# Reading a nanobody interface on an eel cathepsin propeptide domain

A glutamate sits on a helix of the target, with the binder's arginines paired to its charge and the binder's aromatic rings resting against it. The target is a cathepsin propeptide inhibitor domain-containing protein from eels (Anguilliformes), and the binder is a nanobody. Every structure and outcome here comes from computation, and none has been measured at the bench.

Target sequence: MTAMAKNLEKKPEIYDNNDGNVDKDWKDWKTKHGKSYNTPEEEEKRKNAWLETRVRVTEHNKKYLDGKETYSQAANQFADLLPGEGPPTGLIMPK

Starting nanobody: DVQLVESGGGLVQAGGSLRLSCAASGFEIEYYRMYWGRQAPGKGREWVSGIEFFDGEPAYASSVKGRFTISRDNAKNTLYLQMNNLKPEDTALYYCARRTYSGGRFQLYWGQGTQVTVSS

Computed backbone of the complex, before any changes:
Amino acid sequence: MTAMAKNLEKKPEIYDNNDGNVDKDWKDWKTKHGKSYNTPEEEEKRKNAWLETRVRVTEHNKKYLDGKETYSQAANQFADLLPGEGPPTGLIMPK
Amino acid sequence: DVQLVESGGGLVQAGGSLRLSCAASGFEIEYYRMYWGRQAPGKGREWVSGIEFFDGEPAYASSVKGRFTISRDNAKNTLYLQMNNLKPEDTALYYCARRTYSGGRFQLYWGQGTQVTVSS
Repeated sequence: MTAMAKNLEKKPEIYDNNDGNVDKDWKDWKTKHGKSYNTPEEEEKRKNAWLETRVRVTEHNKKYLDGKETYSQAANQFADLLPGEGPPTGLIMPK
Repeated sequence: DVQLVESGGGLVQAGGSLRLSCAASGFEIEYYRMYWGRQAPGKGREWVSGIEFFDGEPAYASSVKGRFTISRDNAKNTLYLQMNNLKPEDTALYYCARRTYSGGRFQLYWGQGTQVTVSS
């Protein structure tokens, strides 16, 4: 069903961390947001946080598509934040 | 060198209490989703409790809610499970686990477990 132009905001991100694209997506996300890490151990921890953010966003956006939430979410430049870093826990609401 | 070492199991009468510990090394537990699971004889492993990644909020299987309390001490890098009002059906090998991404998917890394036996 074609919606009017206002439906462009209703295309929420749904991620699949098991689709074989995670390593490419991680590389692309790092490049897009200028991310670099000092050690392989730090990168592993940050990638884990980024993956957890993708899970949380996907779970939220499925509720949004079901009409149980009034807004969608997306992973952004803060998706690799560890617990306790910054006010958003790795999630930023689109305006 | 990720390692999880569970302790605190033992024999206890029904209605009693035990506190399990899971000492972690090779990573910082506050930055990973952590779980307790258990496996009764002849059964599959089941989820018991977990601590959420983003806010550290506890979650519980319905069978243990109100009786078990998960907690952690980040300074000691140790996860705990306080088990109160134990029942014979709580008899199992108890494991802690770390969720991580490996081999193209989320996987659980399990410790070796600590035995809990509840007599009637």

Residues are numbered sequentially along each chain, without an antibody numbering scheme, which makes that glutamate E52. Each mutant is compared with the reference, the best design up to that point, beginning with the starting nanobody.

## Around the target's E52

In the binder's CDR3, R99 forms a salt bridge with the target's E52. Should we expect R99T to leave binding intact, or change it?

Prediction: Change it, much for the worse. The mutant has no reliably modelled pose. Threonine is short and neutral, so the likely cause is the loss of both the reach and the charge needed to meet the carboxylate.

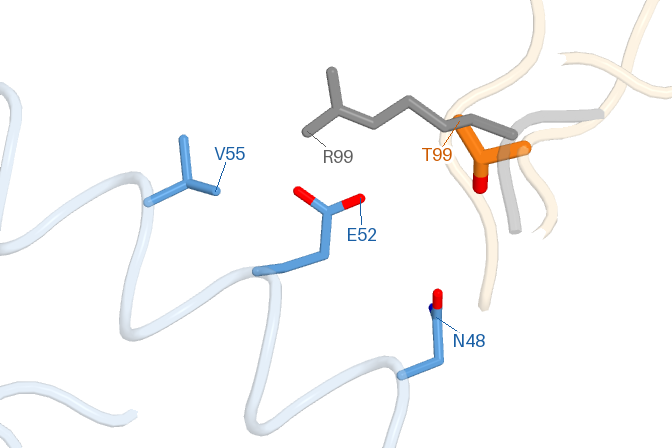
R99T laid onto the earlier design's pose, with the old side chain in gray, the new one in orange and the target's N48, E52 and V55 in blue. Dashes in these pictures mark polar contacts in a single prediction; a bond that most other predictions lack is treated as absent in the text.

The binder's F54, in CDR2, lies against the target's E52, T53 and R56. Is binding lower or higher after F54E?

Prediction: Lower, and the mutant's placement is uncertain. A glutamate might in principle pair with R56, but it gives up the ring's broad surface and brings a negative charge near E52. Those costs probably outweigh any attraction.

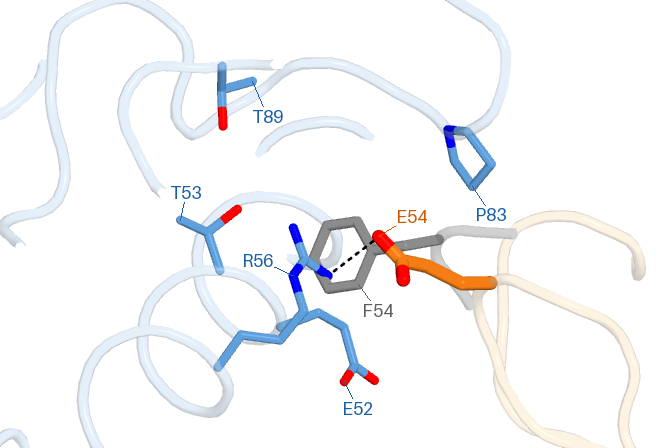
F54E beside the target's E52, T53, R56 and P83.

## CDR3 and CDR2 along the helix and nearby loops

The binder's F106, in CDR3, touches the target's L51. Is F106Y expected to enhance affinity or reduce it?

Prediction: Enhance it, and this mutant becomes the reference. Y106 trades L51 for the target's loop residue N17, which it both leans on and hydrogen bonds to. Elsewhere, the binder's Y101 gives up its contacts with N17, and its Y32 gains a hydrogen bond to the target's E44. The added hydroxyl plausibly suits this polar loop, though the rearranged contacts may share in the gain.

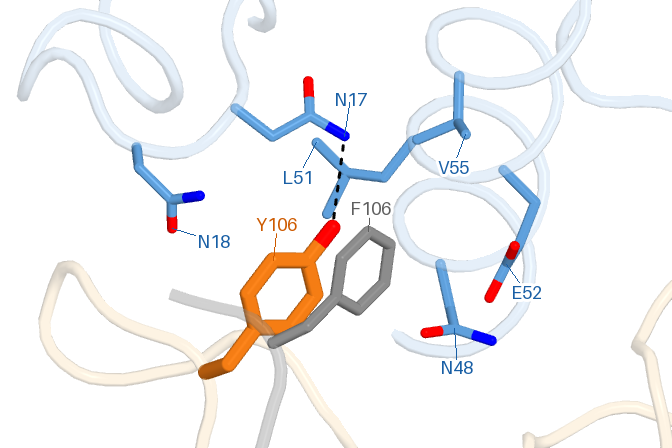
F106Y with the target's N17, N18, L51 and nearby residues.

In CDR2, the binder's F53 nestles against the target's A49 and E52 on the helix and P83 on a loop. What's the binding verdict on F53R?

Prediction: Very unfavorable, with much weaker binding and no trustworthy pose. Although E52 is close, alanine and proline offer nonpolar surfaces. A flat ring probably covers them far better than a flexible, charged side chain that is costly to take out of water.

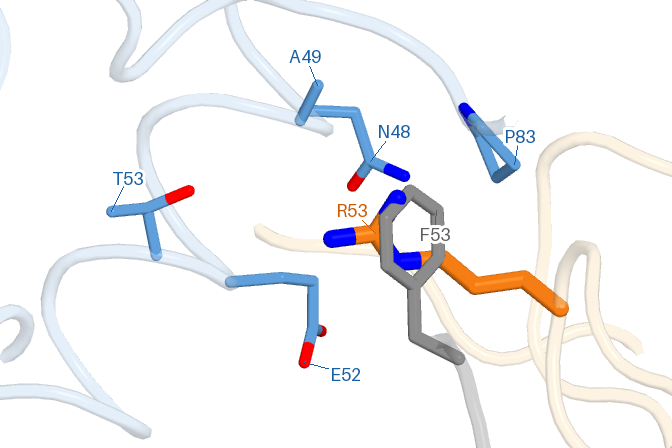
F53R among the target's A49, E52, T53 and P83.

Back in CDR3, the binder's Y101 now rests on the target's V22 and L51. Would Y101R make the binder better?

Prediction: Probably not; it looks far worse. No dependable arrangement of the complex emerges. Valine and leucine have nothing with which to balance a charge, so arginine is presumably a poor substitute for the ring that covers them.

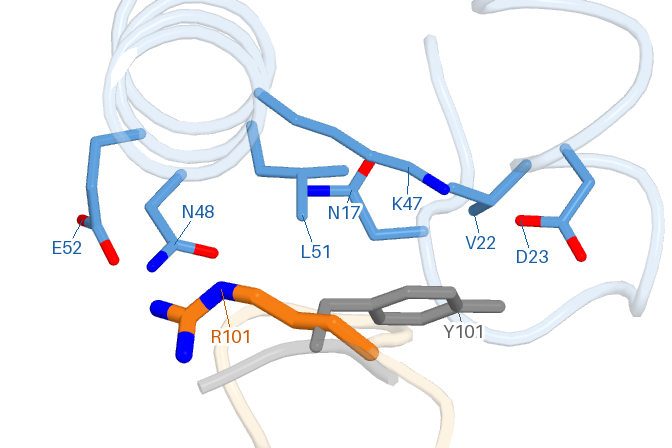
Y101R near the target's V22, D23, K47 and L51.

## CDR1 and the target's K45

The binder's E28 makes a salt bridge with the target's K45. Should we expect E28D to preserve binding, or change it?

Prediction: Change it, sharply for the worse. The mutant cannot be placed with confidence. Aspartate keeps the charge but is one methylene shorter, which suggests that this bridge depends on reach and geometry. An edit can be chemically conservative and still move a charge out of position.

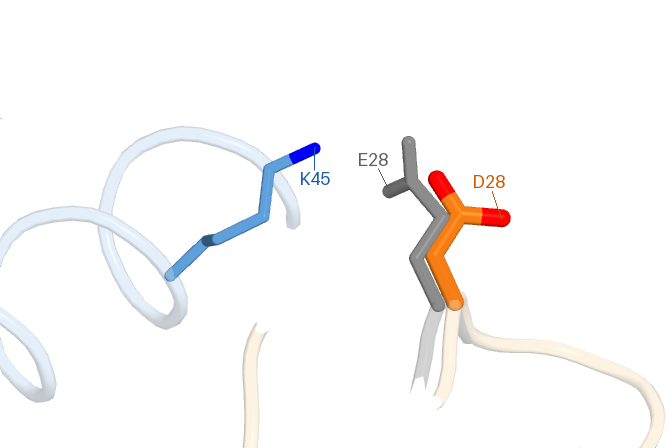
E28D opposite the target's K45.

The binder's Y31 lies across the target's K45, L82 and P83, and a backbone hydrogen bond links it to the target's N48. Is binding lower or higher after Y31D?

Prediction: Much lower, with the pose left in doubt. Aspartate could be drawn to K45, but a small, charged group is probably ill suited to the nonpolar surface of L82 and P83.

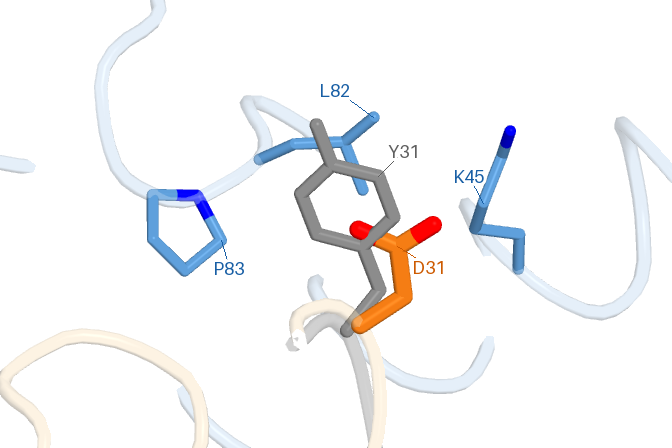
Y31D laid onto the earlier design's pose, by the target's K45, L82 and P83.

Y31I puts a nonpolar side chain in place of the same tyrosine, facing the target's K45, L82 and P83. Is it expected to enhance affinity or reduce it?

Prediction: Reduce it greatly, again without a reliable pose. Hydrophobicity alone seems insufficient. Taken together, the aspartate and isoleucine mutants suggest that spanning the helix and the loop takes tyrosine's length and flat shape.

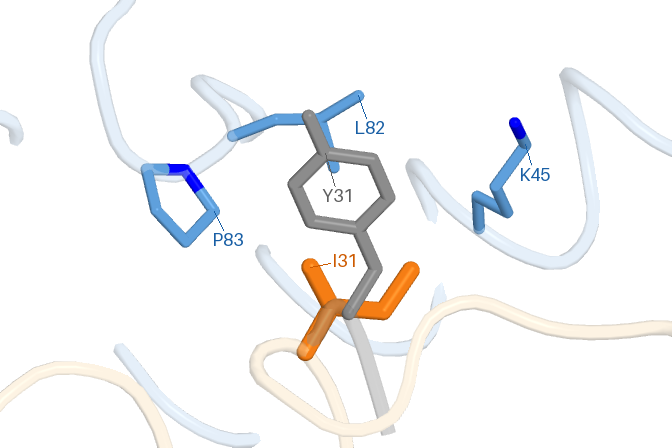
Y31I facing the target's K45, L82 and P83.

Next door, the binder's Y32 hydrogen bonds to the target's E44 and sits against its N48. What's the binding verdict on Y32F?

Prediction: Indifferent, with no real change, so the reference keeps tyrosine. F32 loses the hydrogen bond but lies along the target's E44, K45 and N48. Meanwhile the binder's F54 exchanges contact with the target's T53 for P83, and its R33 loses some packing against E52. The hydroxyl appears dispensable, perhaps because the new packing makes up for it.

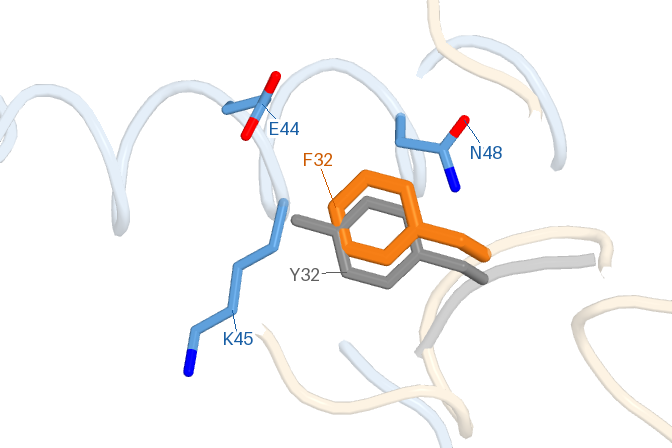
Y32F alongside the target's E44, K45 and N48.

Y32W replaces that same tyrosine, with its hold on the target's E44 and N48, by a larger ring system. Would it make the binder better?

Prediction: Probably, yes, and Y32W joins F106Y in the reference. W32 lies against the target's E44, K45 and N48 without the hydrogen bond. Phenylalanine has the same partners, so their identity does not explain the gain. The broader indole may simply cover them more fully.

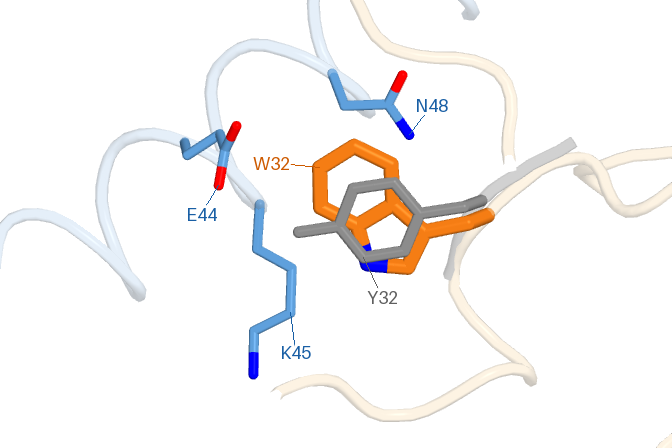
Y32W against the target's E44, K45 and N48.

## The flanks of the site, at V22 and R56

The binder's Y101 still covers the target's V22 and L51. Should we expect Y101M to leave binding intact, or change it?

Prediction: Change it, and greatly for the worse. The pose shifts, and M101 leaves that patch for a backbone hydrogen bond to the target's E44. The binder's W32 gains the target's E41 but loses N48, while its F53 picks up N48 and L51. Binder E28 loses its salt bridge to K45, and binder R33 its packing against E52. Flexible methionine may be unable to hold the nanobody in register as a rigid ring does.

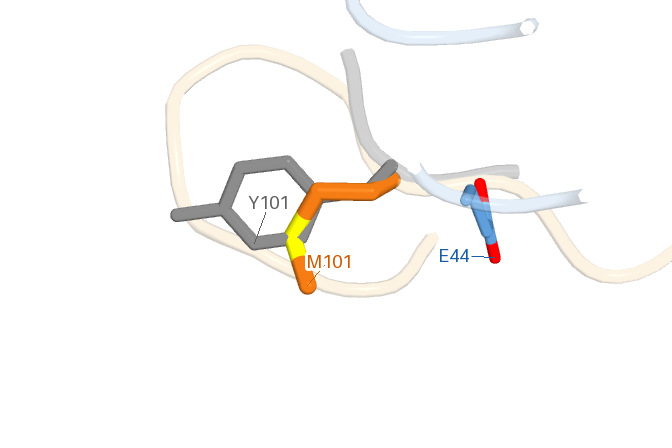
Y101M with the target's E44, the old binder laid onto the new pose.

In CDR2, the binder's F54 remains against the target's E52, T53 and R56. Is binding lower or higher after F54W?

Prediction: Higher, and the edit is carried into the reference. W54 keeps those partners and also reaches the target's P83. Where glutamate takes aromatic surface away, tryptophan adds more, probably enough to bridge the helix and the neighbouring loop.

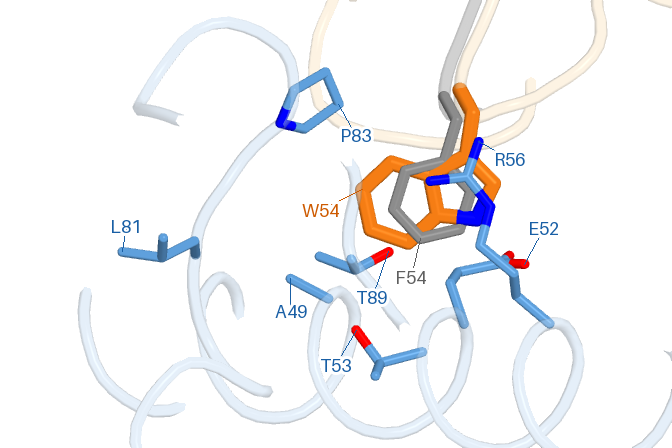
F54W with the target's E52, T53, R56 and P83.

Y101I offers the target's V22 and L51 a branched aliphatic side chain in place of the binder's tyrosine. Is it expected to enhance affinity or reduce it?

Prediction: Reduce it. I101 keeps L51 but loses V22, and the binder's Y106 gains a backbone hydrogen bond to the target's N18. The penalty is milder than with arginine or methionine. Isoleucine, nonpolar and fairly stiff, seems to suit the patch but to be too short to cover it.

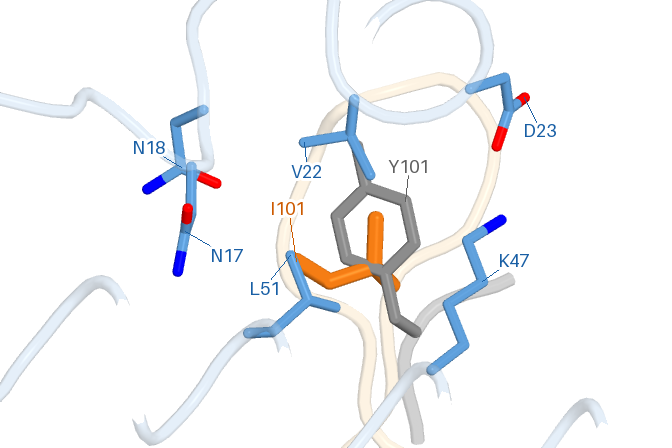
Y101I near the target's N18, V22 and L51.

## The helix face and the N17 loop

The binder's W32 stretches over the target's E44, K45 and N48. What's the binding verdict on W32L?

Prediction: Strongly unfavorable, with far weaker binding and no settled pose. With phenylalanine matching tyrosine and tryptophan surpassing it, this position appears to reward flat aromatic area. Even charged residues have carbon stems on which a ring can lie, and leucine probably covers too little of them.

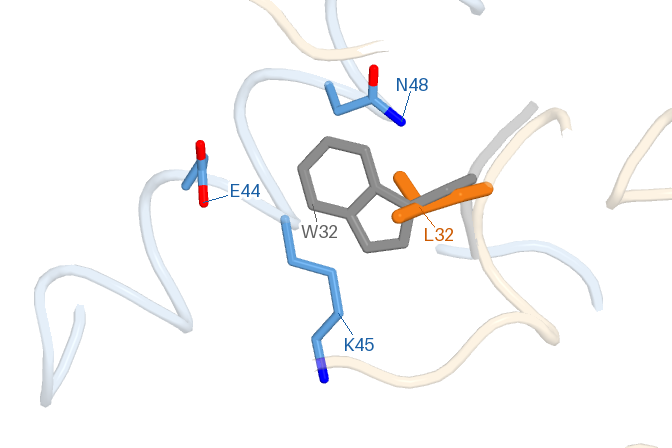
W32L laid onto the earlier design's pose, beside the target's E44, K45 and N48.

The binder's R33, in CDR1, both lies against the target's E52 and forms a salt bridge with it. Would R33T make the binder better?

Prediction: Probably not; it looks much worse. T33 still hydrogen bonds to E52, but the charge pairing and the packing are gone. A neutral hydrogen bond apparently cannot replace them, even with R99 still in the binder.

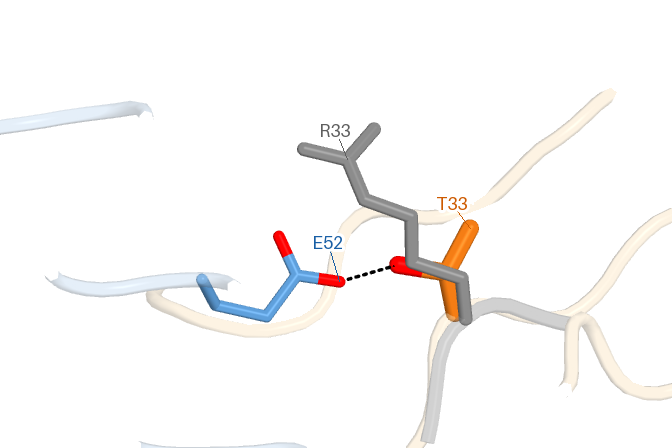
R33T next to the target's E52.

In CDR3, the binder's Y106 rests on the target's N17 and hydrogen bonds to it. Should we expect Y106D to leave binding intact, or change it?

Prediction: Change it, heavily for the worse, with no convincing pose. Aspartate can accept hydrogen bonds, but it lacks the ring that phenylalanine and tyrosine share. It probably falls short of N17 while bringing a charge near the target's nonpolar L51.

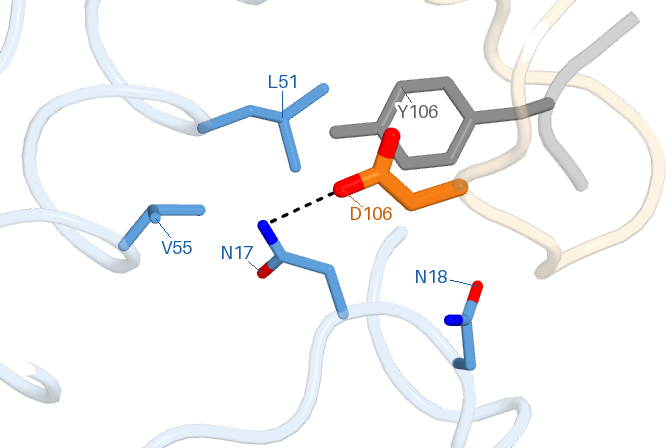
Y106D with the target's N17, N18, L51 and V55.

## The whole interface

The best design of the series is F106Y+Y32W+F54W, which is predicted to bind far better than the starting nanobody and has a confidently modelled interface.

Its sequence: DVQLVESGGGLVQAGGSLRLSCAASGFEIEYWRMYWGRQAPGKGREWVSGIEFWDGEPAYASSVKGRFTISRDNAKNTLYLQMNNLKPEDTALYYCARRTYSGGRYQLYWGQGTQVTVSS

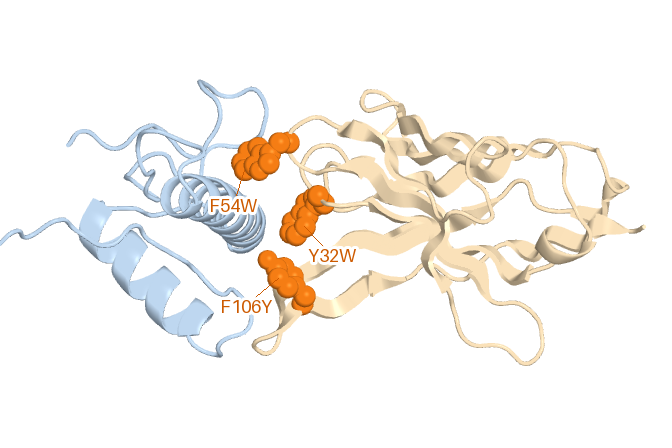
The whole final complex, with the target in pale blue, the binder in pale orange and the side chains that differ from the start as orange spheres.

So what does this target want from a binder? The predictions favor long, complementary charges: arginines at binder positions 33 and 99 for the target's E52, and glutamate at 28 for its K45. The binder's R98 also pairs with the target's E44 in the final model, though no mutant tests its contribution.

Around those charges, the predictions favor aromatic rings. Tryptophan does best of the residues tried at binder position 32, over the target's E44, K45 and N48, and at 54, between the helix and the target's P83. The binder's Y31 and F53 cover the nonpolar surface around that proline, its Y101 spans the target's V22 and L51, and its Y106 offers both a ring and a hydrogen bond to the target's N17.

They disfavor shortening or neutralizing the tested salt bridge partners, putting a charge in place of a ring even when an opposite charge is nearby, and exchanging the rings at binder positions 31, 32 and 101 for aliphatic side chains.